The binder covered a mixed surface on the target, a bacterial protein containing an Activator of Hsp90 ATPase homologue 1/2-like C-terminal domain. Strands offered aromatic and acidic side chains, a neighbouring helical stretch offered methionines, and loops bordered the site. The binder was a nanobody, numbered here sequentially along its chain. All structures and outcomes were computed, and no affinity was measured.

Target sequence: MKGNLQFDFLVDKDNNTLTIVREFNAERQLVWDCYTKLEFLDKWFAPKPFTTKTKSMDFKNGGHWHYAMIDPEGPEYWGYTEYYDVNPIDYYRSIDSFCDSEGTINQELPTANWKVTFTDKGENAIVTTVVSYDSLNELEAVINMGMEEGMLSTLEKLDELLVALKK

Starting nanobody: DVQLVESGGGLVQPGGSLRLSCAASESIFNLLVMAWYRQGPGEQRELVAVISLLRGIGYADSVKGRFTISRDNAKNMVYLLMSNLRPEDTAVYYCNRGENGPWGQGTQVTVSS

In silico complex, binder last:
């Protein structure tokens, strides 16, 4: 069953987007909760070997998620997500920014614009994630940094979490 | 621990070019962020360029269009290609992978007319 789950990683260089389509062996509501609640995000969001630390979160239109990815060797990589166009269990949009540990967004650094869509497939859920960048250079840099491998790593952590939650 | 060593600085005329290198002692494949910073005489250290997993590449406004950050995973190297250099680019340049990492010696870039 697990071997039939969809995973597509699609690059559109003309529009500077990445599209990730991932099927999960869980109901849409549970997968939605894993994307939108800090207690779940802290368990799966960062790729191995990093961990996620939420400082604060308020998931709503105009809300935020202030978090860090923690390197086991100590370095912290802070981010600030701003949510908009939130349609519960259907989709949401967000802007993800560089910030410091106090939540001050670095206005000179790039952002990533996300649209995350949740659909049913029988008893399973499909999450379609579209990430938009300002330029081809930014897109190519993300690919060169290993975005596909990073996403695979984080989504496998989510698979493991979903198994644990369904028990 | 990953050790980061900067090199490639020097004296250059205005309008010139230099390529700075950041050599890592271990694989950089798993690093989420690599960045270049600079500190001019009597100034605070400032972010110059970043390459990141989630948000791609970013540059400070003062260097956009003139500087290019890149990395070579096979060689464990991060580069800063600096073009059309100006006297205000004179600084010690540092490579770093996080807010909490120790700072190295840096590499001096001097742009003098």
């Amino acid at each position: 069953m697990k071997g039939n789950l969809q995973f597509d990683f699609l690059v559109d260089k003309d529009n500077n987007t990445l599209t990730i389509v991932r099927e999960f062996n869980a109901e849409r509501q549970l997968v939605w909760d894993c994307y939108t609640k800090l207690e779940f995000l802290d368990k799966w969001f960062a790729p191995k070997p990093f961990t996620t630390k939420t400082k604060s979160m308020d998931f709503k239109n105009g809300g935020h998620w202030h978090y860090a990815m923690i390197d086991p060797e100590g370095p912290e990589y802070w981010g600030y997500t701003e949510y908009y166009d939130v349609n519960p269990i259907d989709y949401y949009r967000s802007i993800d920014s560089f910030c410091d540990s106090e939540g001050t967004i670095n206005q000179e650094l790039p952002t990533a614009n996300w649209k995350v869509t949740f659909t049913d497939k029988g008893e399973n859920a499909i999450v379609t994630t579209v990430v938009s960048y300002d330029s081809l250079n930014e897109l190519e840099a993300v690919i060169n940094m290993g975005m596909e491998e990073g996403m695979l790593s984080t989504l496998e952590k989510l698979d493991e979490l979903l198994v644990a939650l369904k028990k | 621990d990953v050790q980061l060593v900067e090199s490639g600085g020097g004296l250059v005329q205005p309008g010139g070019s230099l390529r700075l290198s950041c050599a890592a002692s271990e694989s950089i494949f798993n690093l989420l962020v690599m960045a270049w910073y600079r500190q001019g005489p009597g100034e605070q250290r400032e972010l110059v360029a970043v390459i990141s997993l989630l948000r791609g590449i970013g540059y400070a406004d003062s260097v956009k269009g003139r500087f290019t950050i890149s990395r070579d995973n096979a060689k464990n190297m991060v580069y800063l290609l600096m073009s059309n250099l100006r006297p205000e680019d004179t600084a010690v340049y540092y490579c770093n992978r996080g807010e909490n990492g120790p700072w190295g010696q840096g590499t001096q870039v001097t742009v003098s007319s």

Each mutant was compared with its parent, the best design up to that point. Every change was made in the binder.

## Mutant 1: G56N+Y59H

With G56N+Y59H, the binder was predicted to bind far worse. In CDR2, Gly56 had grazed the target's Glu138, Ala141 and Val142, and Tyr59 its Glu108. Such light contacts did not explain the loss, and the mutant could not be placed reliably. Asparagine may have crowded the helix, but neither change was tested alone. The parent was kept.

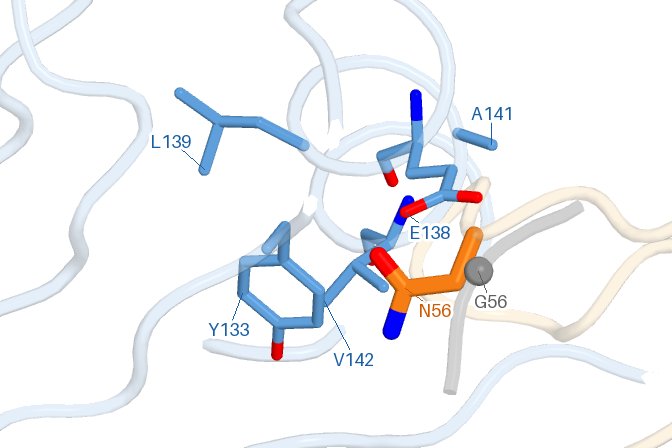
G56N laid onto the parent's pose near target Glu138, Ala141 and Val142, with the old side chain gray, the new one orange and target residues blue. Each close-up shows one of several predicted models, with close polar atoms joined by dashes; a bond that most other predictions lack is treated as absent in the text.

## Mutant 2: L53Q

L53Q appeared to impair predicted binding and was dropped. Leu53, in CDR2, had rested against the target's Met145, Gly146 and Met147. The mutant gave no trustworthy pose, but a polar amide was probably a poor partner for these greasy methionines.

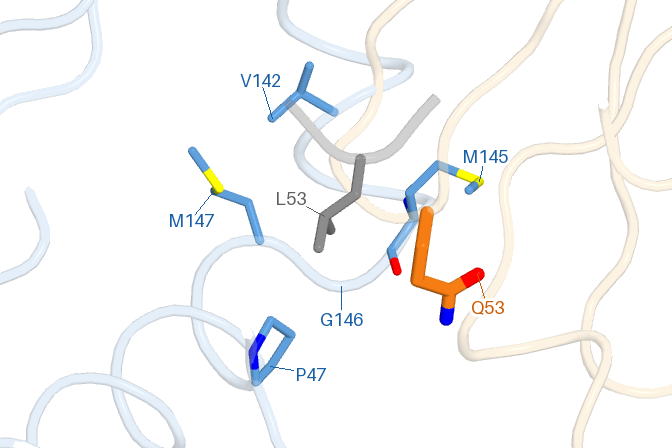
L53Q overlaid on the parent's pose beside target Met145, Gly146 and Met147.

## Mutant 3: L53W

For L53W, the computed verdict was an improved binder. Tryptophan kept leucine's contact with target Met147, gave up Met145 and Gly146, and reached Pro47, Met69, Gly150 and Met151. Its broad indole ring seemed to bridge nonpolar surfaces on a loop, a strand and a helix. The binder's Leu54 also traded target Met69 for Trp114. This mutant became the parent.

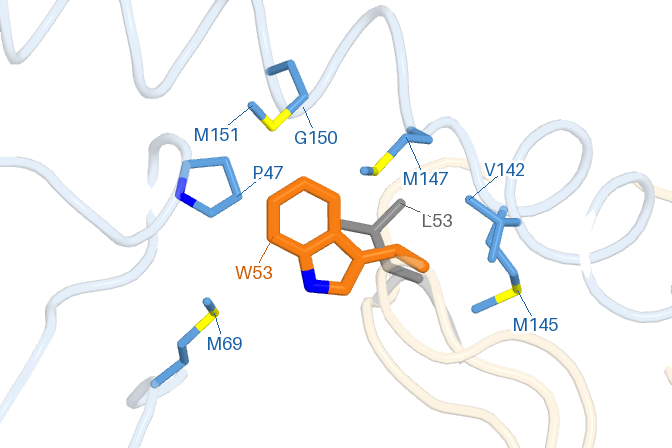
L53W with target Pro47, Met69, Met147, Gly150 and Met151.

## Mutant 4: F29S+I57A

F29S+I57A made the binder more potent in the prediction. Phe29 in CDR1 had lain against target Gly146 and Glu149, whereas serine made no lasting contact. In CDR2, Ile57 had pressed on target Ala141, which alanine only brushed.

Elsewhere, the binder's Leu32 reached target Pro47, and its Asp61 and Arg71 gained hydrogen bonds involving Glu108 and Met145, respectively. Removing bulk may have let the binder settle better, although neither change could be credited separately. Both were carried forward.

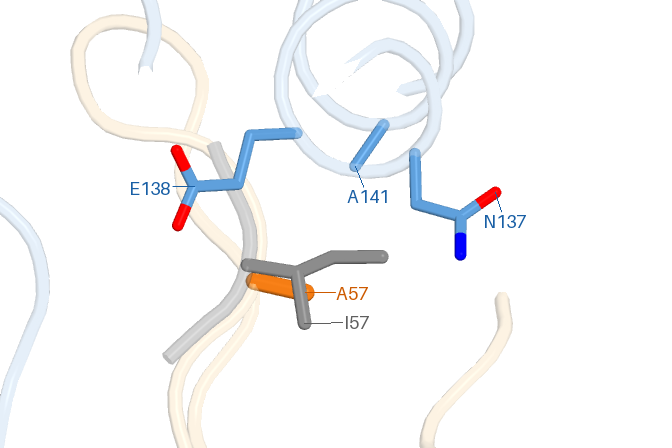
I57A beside target Asn137, Glu138 and Ala141.

## Mutant 5: S52N

S52N sharply lowered the expected affinity and was discarded. Ser52 in CDR2 had sat against the target's Phe98, and the mutant had no dependable pose. Serine's particular size and hydroxyl may have suited this spot in a way the longer amide could not.

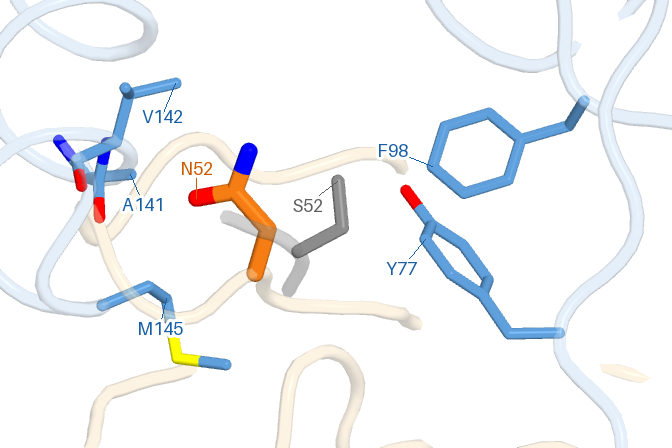
S52N superimposed on the parent's pose near target Tyr77, Phe98 and Met145.

## Mutant 6: W53F

W53F brought a large loss of predicted affinity, so tryptophan stayed. Trp53 had spanned the target's Pro47, Met69 and the helix around Met151, while the phenylalanine mutant could not be positioned with confidence. Aromatic character alone was apparently insufficient, and the shape and reach of the double ring probably mattered.

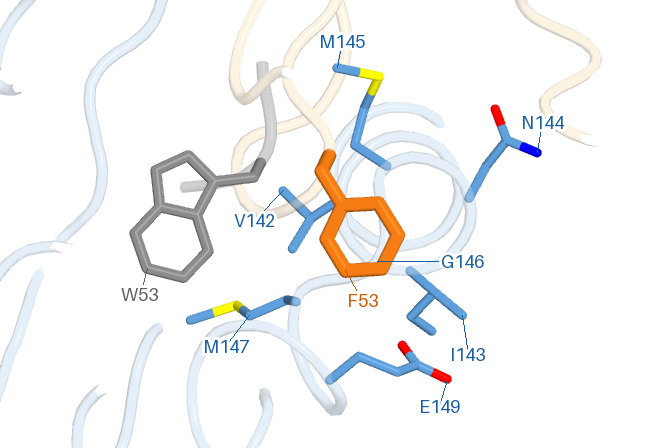
W53F laid onto the parent's pose near target Met145, Gly146 and Met147.

## Mutant 7: G58K

The G58K interface was modelled as much weaker, and the parent stood. Gly58 in CDR2 had only skimmed target Leu109 and Pro110. Lysine lay along Glu108, Leu109 and Pro110 and hydrogen-bonded to the Gln107 backbone. However, the binder's Leu47, Val50 and Leu32 lost their respective contacts with target Leu109, Phe98 and Pro47. Despite new contacts elsewhere, making room for lysine may have disturbed more useful packing.

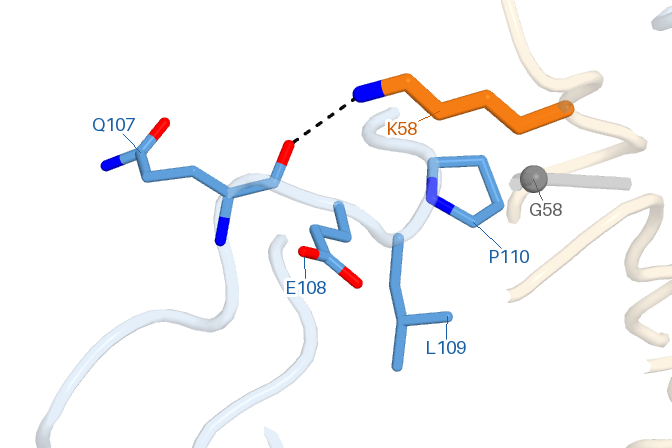
G58K along target Gln107, Glu108, Leu109 and Pro110.

## Mutant 8: S52Y+R55V

S52Y+R55V appeared to damage predicted binding severely and was not kept. Tyr52 still touched target Phe98, as serine had. Arg55 in CDR2 had formed a salt bridge with target Asp96 and hydrogen bonds to Tyr67 and the Ser97 backbone. Valine could supply none of these and lay instead against Pro110, Thr111 and Ala112. Losing that polar network was a plausible cause, though tyrosine's bulk could also have contributed.

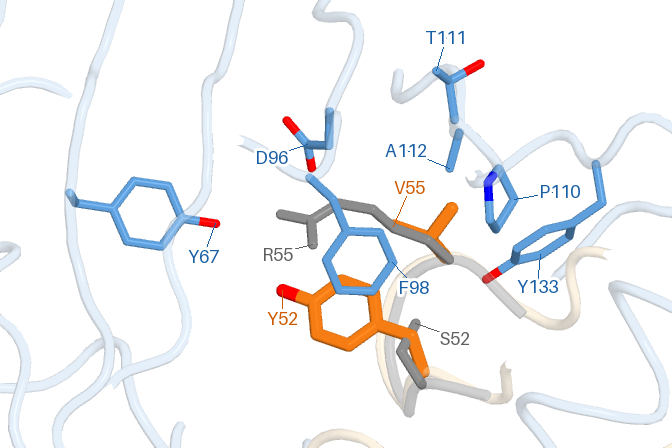
S52Y+R55V with target Tyr67, Asp96, Phe98, Pro110 and Ala112.

## Mutant 9: E99D

E99D was judged a poorer binder by the calculation. Glu99 in CDR3 had made a backbone-to-backbone hydrogen bond with target Glu76, despite their like charges, and had both leaned on and hydrogen-bonded to Trp78. Aspartate touched only Pro75. The charge was unchanged, so the shorter reach probably caused the loss. Glutamate was retained.

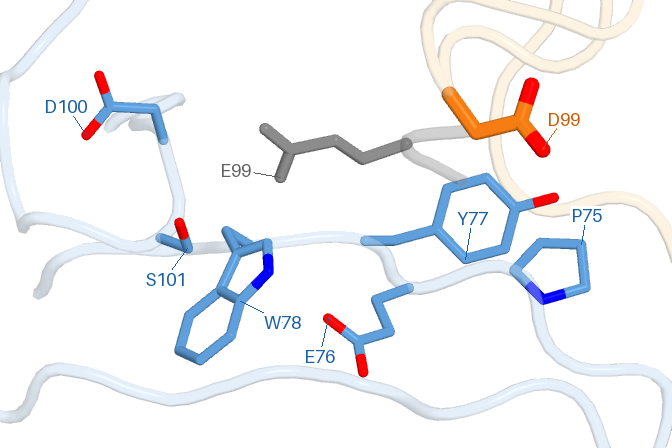
E99D near target Pro75, Glu76 and Trp78.

## Mutant 10: R97P

R97P left the binder far less potent in the model and was set aside. Arg97 in CDR3 had formed salt bridges with the target's Asp71 and Glu73 and rested on Pro75. No credible pose emerged for the mutant. Proline removed the positive charge and restricted the backbone, and either effect could have been responsible.

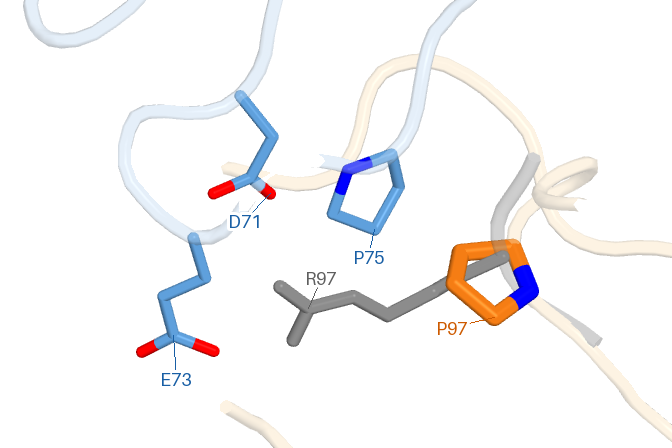
R97P overlaid on the parent's pose beside target Asp71, Glu73 and Pro75.

## Mutant 11: S52G

S52G cut the expected affinity steeply, and serine stayed. Glycine removed the side chain from beside target Phe98, and the resulting pose was too uncertain to interpret. Since asparagine had also fared badly, smallness alone could not be the requirement. Serine may have provided a close fit while steadying CDR2.

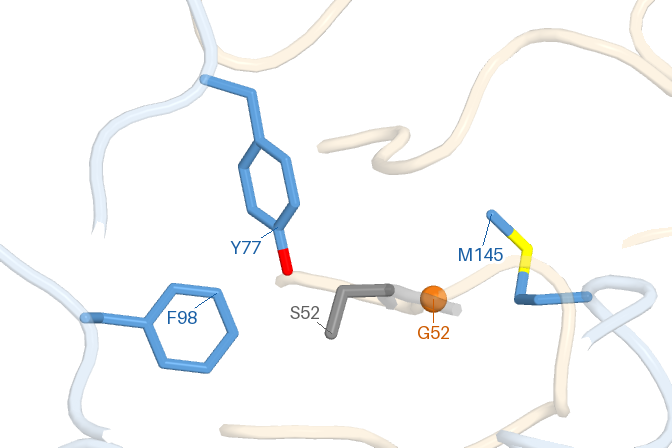
S52G superimposed on the parent's pose near target Tyr77, Phe98 and Met145.

## Mutant 12: L31Y+W53Y

L31Y+W53Y gave a large drop in computed affinity, and neither change was kept. Leu31 in CDR1 had only brushed target Phe50, Asp71 and Met145, whereas Trp53 had lain among Pro47, Met69, Met147 and Met151. The mutant lacked a reliable pose. The result echoed W53F, which also replaced the indole with a single ring, but Tyr31 may have shared the blame.

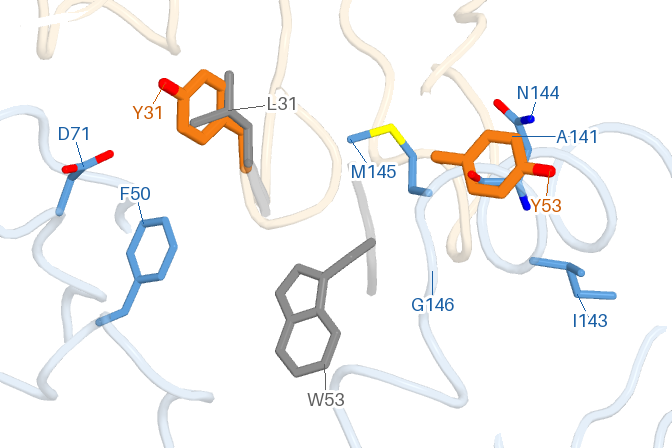
L31Y+W53Y laid onto the parent's pose near target Phe50, Asp71 and Met145.

## Mutant 13: N30I

With N30I, the binder was predicted to bind better. Asn30 in CDR1 had hardly reached target Phe50, while isoleucine settled against both Phe50 and Pro47. A branched hydrocarbon presumably suited these nonpolar rings better than an amide did. The binder's Leu31 also gained target Met145, and its Val50 and Arg55 reached Pro110, although two hydrogen bonds elsewhere were lost. This mutant became the parent.

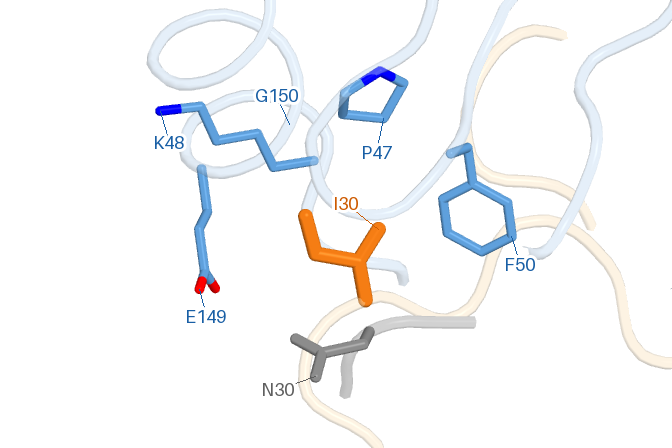
N30I beside target Pro47 and Phe50.

## Mutant 14: L54M+N100Q

L54M+N100Q appeared to weaken predicted binding and was dropped. In CDR2, Met54 preserved leucine's contact with target Trp114 and its backbone hydrogen bond to Tyr133, while exchanging Met147 for Phe45 and Met69. In CDR3, Asn100 had touched target Pro75 and Tyr77 and hydrogen-bonded to the Glu76 backbone, but glutamine held no persistent contact. That loss offered a possible explanation, though the changes were not separated.

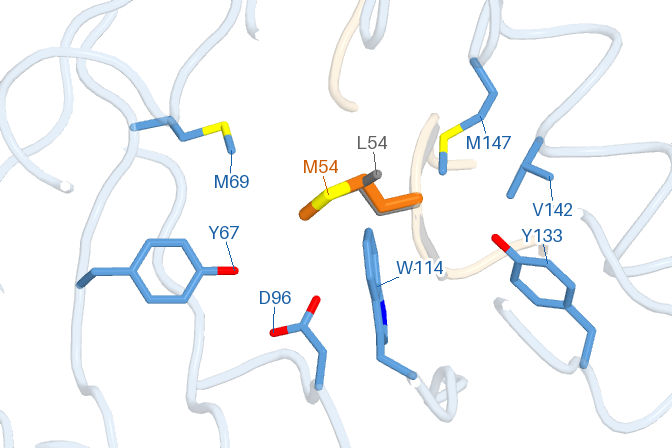
L54M with target Met69, Trp114, Tyr133 and Met147.

## Mutant 15: L31I

The computed verdict on L31I was an equivalent binder. Isoleucine rested on target Met145 just as leucine had, suggesting that either branched nonpolar shape would serve. The binder's Arg71 lost a hydrogen bond to the target's Asn144 backbone without evident cost. The parent remained in place.

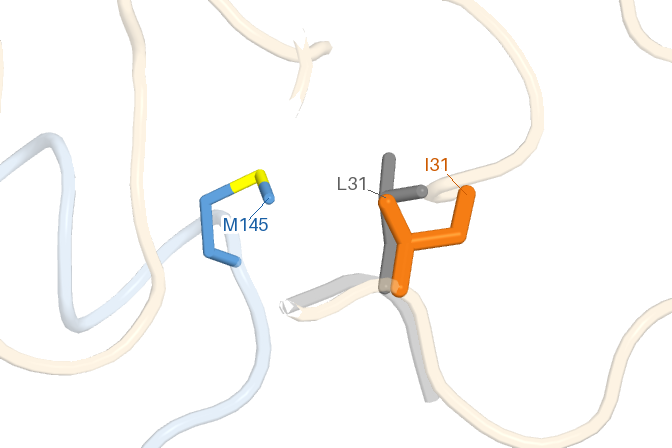
L31I next to target Met145.

## Mutant 16: L31R

L31R rendered the binder less potent in the prediction, so leucine stayed. Arginine only grazed target Met145 and Phe50, and the binder's Arg71 lost its hold on Asn144. A regained salt bridge from binder Arg97 to target Asp71 did not make up the difference. Together with L31I, this suggested that Met145 favored a nonpolar neighbour over a long, charged one.

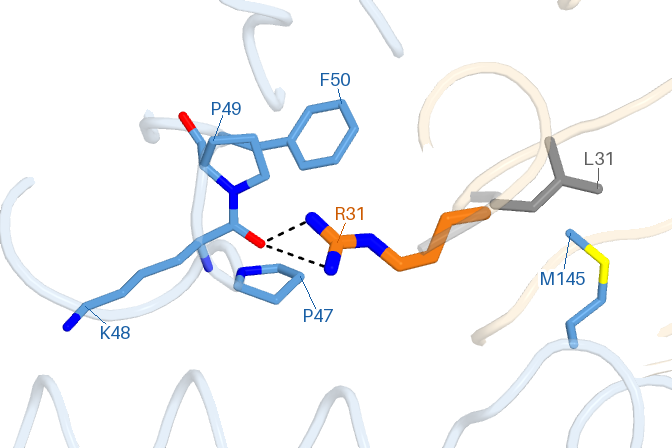
L31R near target Phe50 and Met145.

## Mutant 17: L54F+R55P

L54F+R55P greatly lowered the modelled affinity and was discarded. Phe54 touched target Phe45, Tyr67, Met69, Asp96 and Trp114, but lacked leucine's backbone hydrogen bond to Tyr133. Pro55 lay against Asp96 and Phe98 without arginine's salt bridge or its hydrogen bond to Tyr67, and the binder shifted on the target. As in mutant 8, the extra nonpolar contact apparently could not replace polar anchoring, though Arg55 was never changed alone.

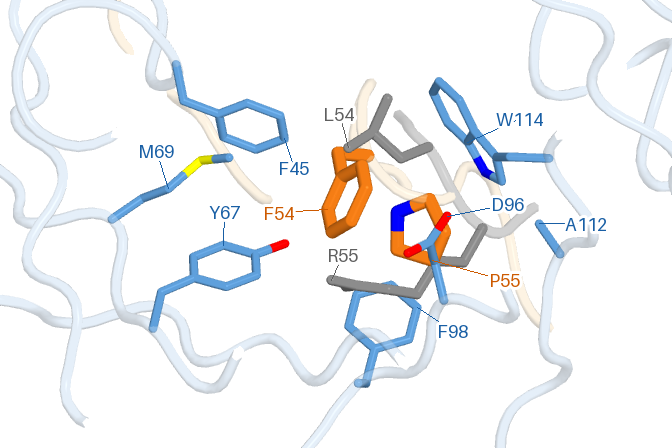
L54F+R55P with target Phe45, Tyr67, Asp96, Phe98 and Trp114.

## The final design

The best design was mutant 13, carrying F29S+N30I+L53W+I57A. It was predicted to bind far better than the starting nanobody, with moderate confidence in the modelled interface.

Final nanobody: DVQLVESGGGLVQPGGSLRLSCAASESISILLVMAWYRQGPGEQRELVAVISWLRGAGYADSVKGRFTISRDNAKNMVYLLMSNLRPEDTAVYYCNRGENGPWGQGTQVTVSS

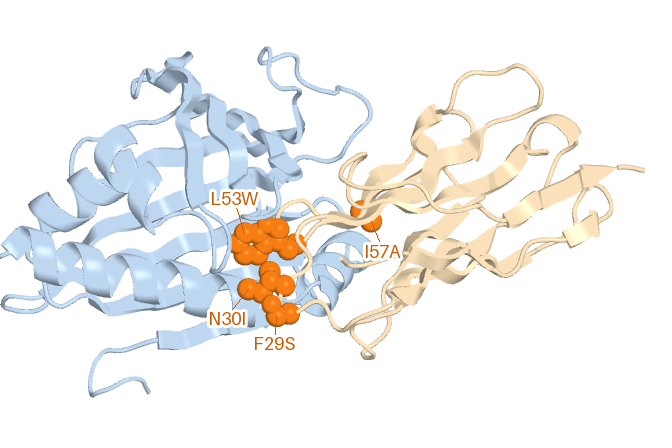
The final complex, with the target pale blue, the binder pale orange and side chains that differ from the start as orange spheres.

## What the predictions favor

CDR2 carried much of the interface. The predictions favored tryptophan at binder position 53, spanning the target's Pro47, Met69 and methionine-rich helix, and serine at 52 beside Phe98. Leu54 against target Trp114 and Arg55 paired with Asp96 and Tyr67 looked worth preserving, although that evidence came from double mutants.

In CDR1, the predictions favored branched nonpolar side chains: isoleucine at 30 for the target's Pro47 and Phe50, and leucine or isoleucine at 31 for Met145. Smaller residues at binder positions 29 and 57 helped as a pair. In CDR3, Arg97 and Glu99 outperformed their replacements, though neither showed a steady contact in the final model, where Asn100 held the target's Pro75 to Tyr77 stretch.

The predictions argued against glutamine or a single ring at binder position 53, replacing Ser52, arginine at 31, lysine at 58 and proline at 97. They also counselled caution with Gly56 and Tyr59, and against trading the Arg55 salt bridge for nonpolar contact.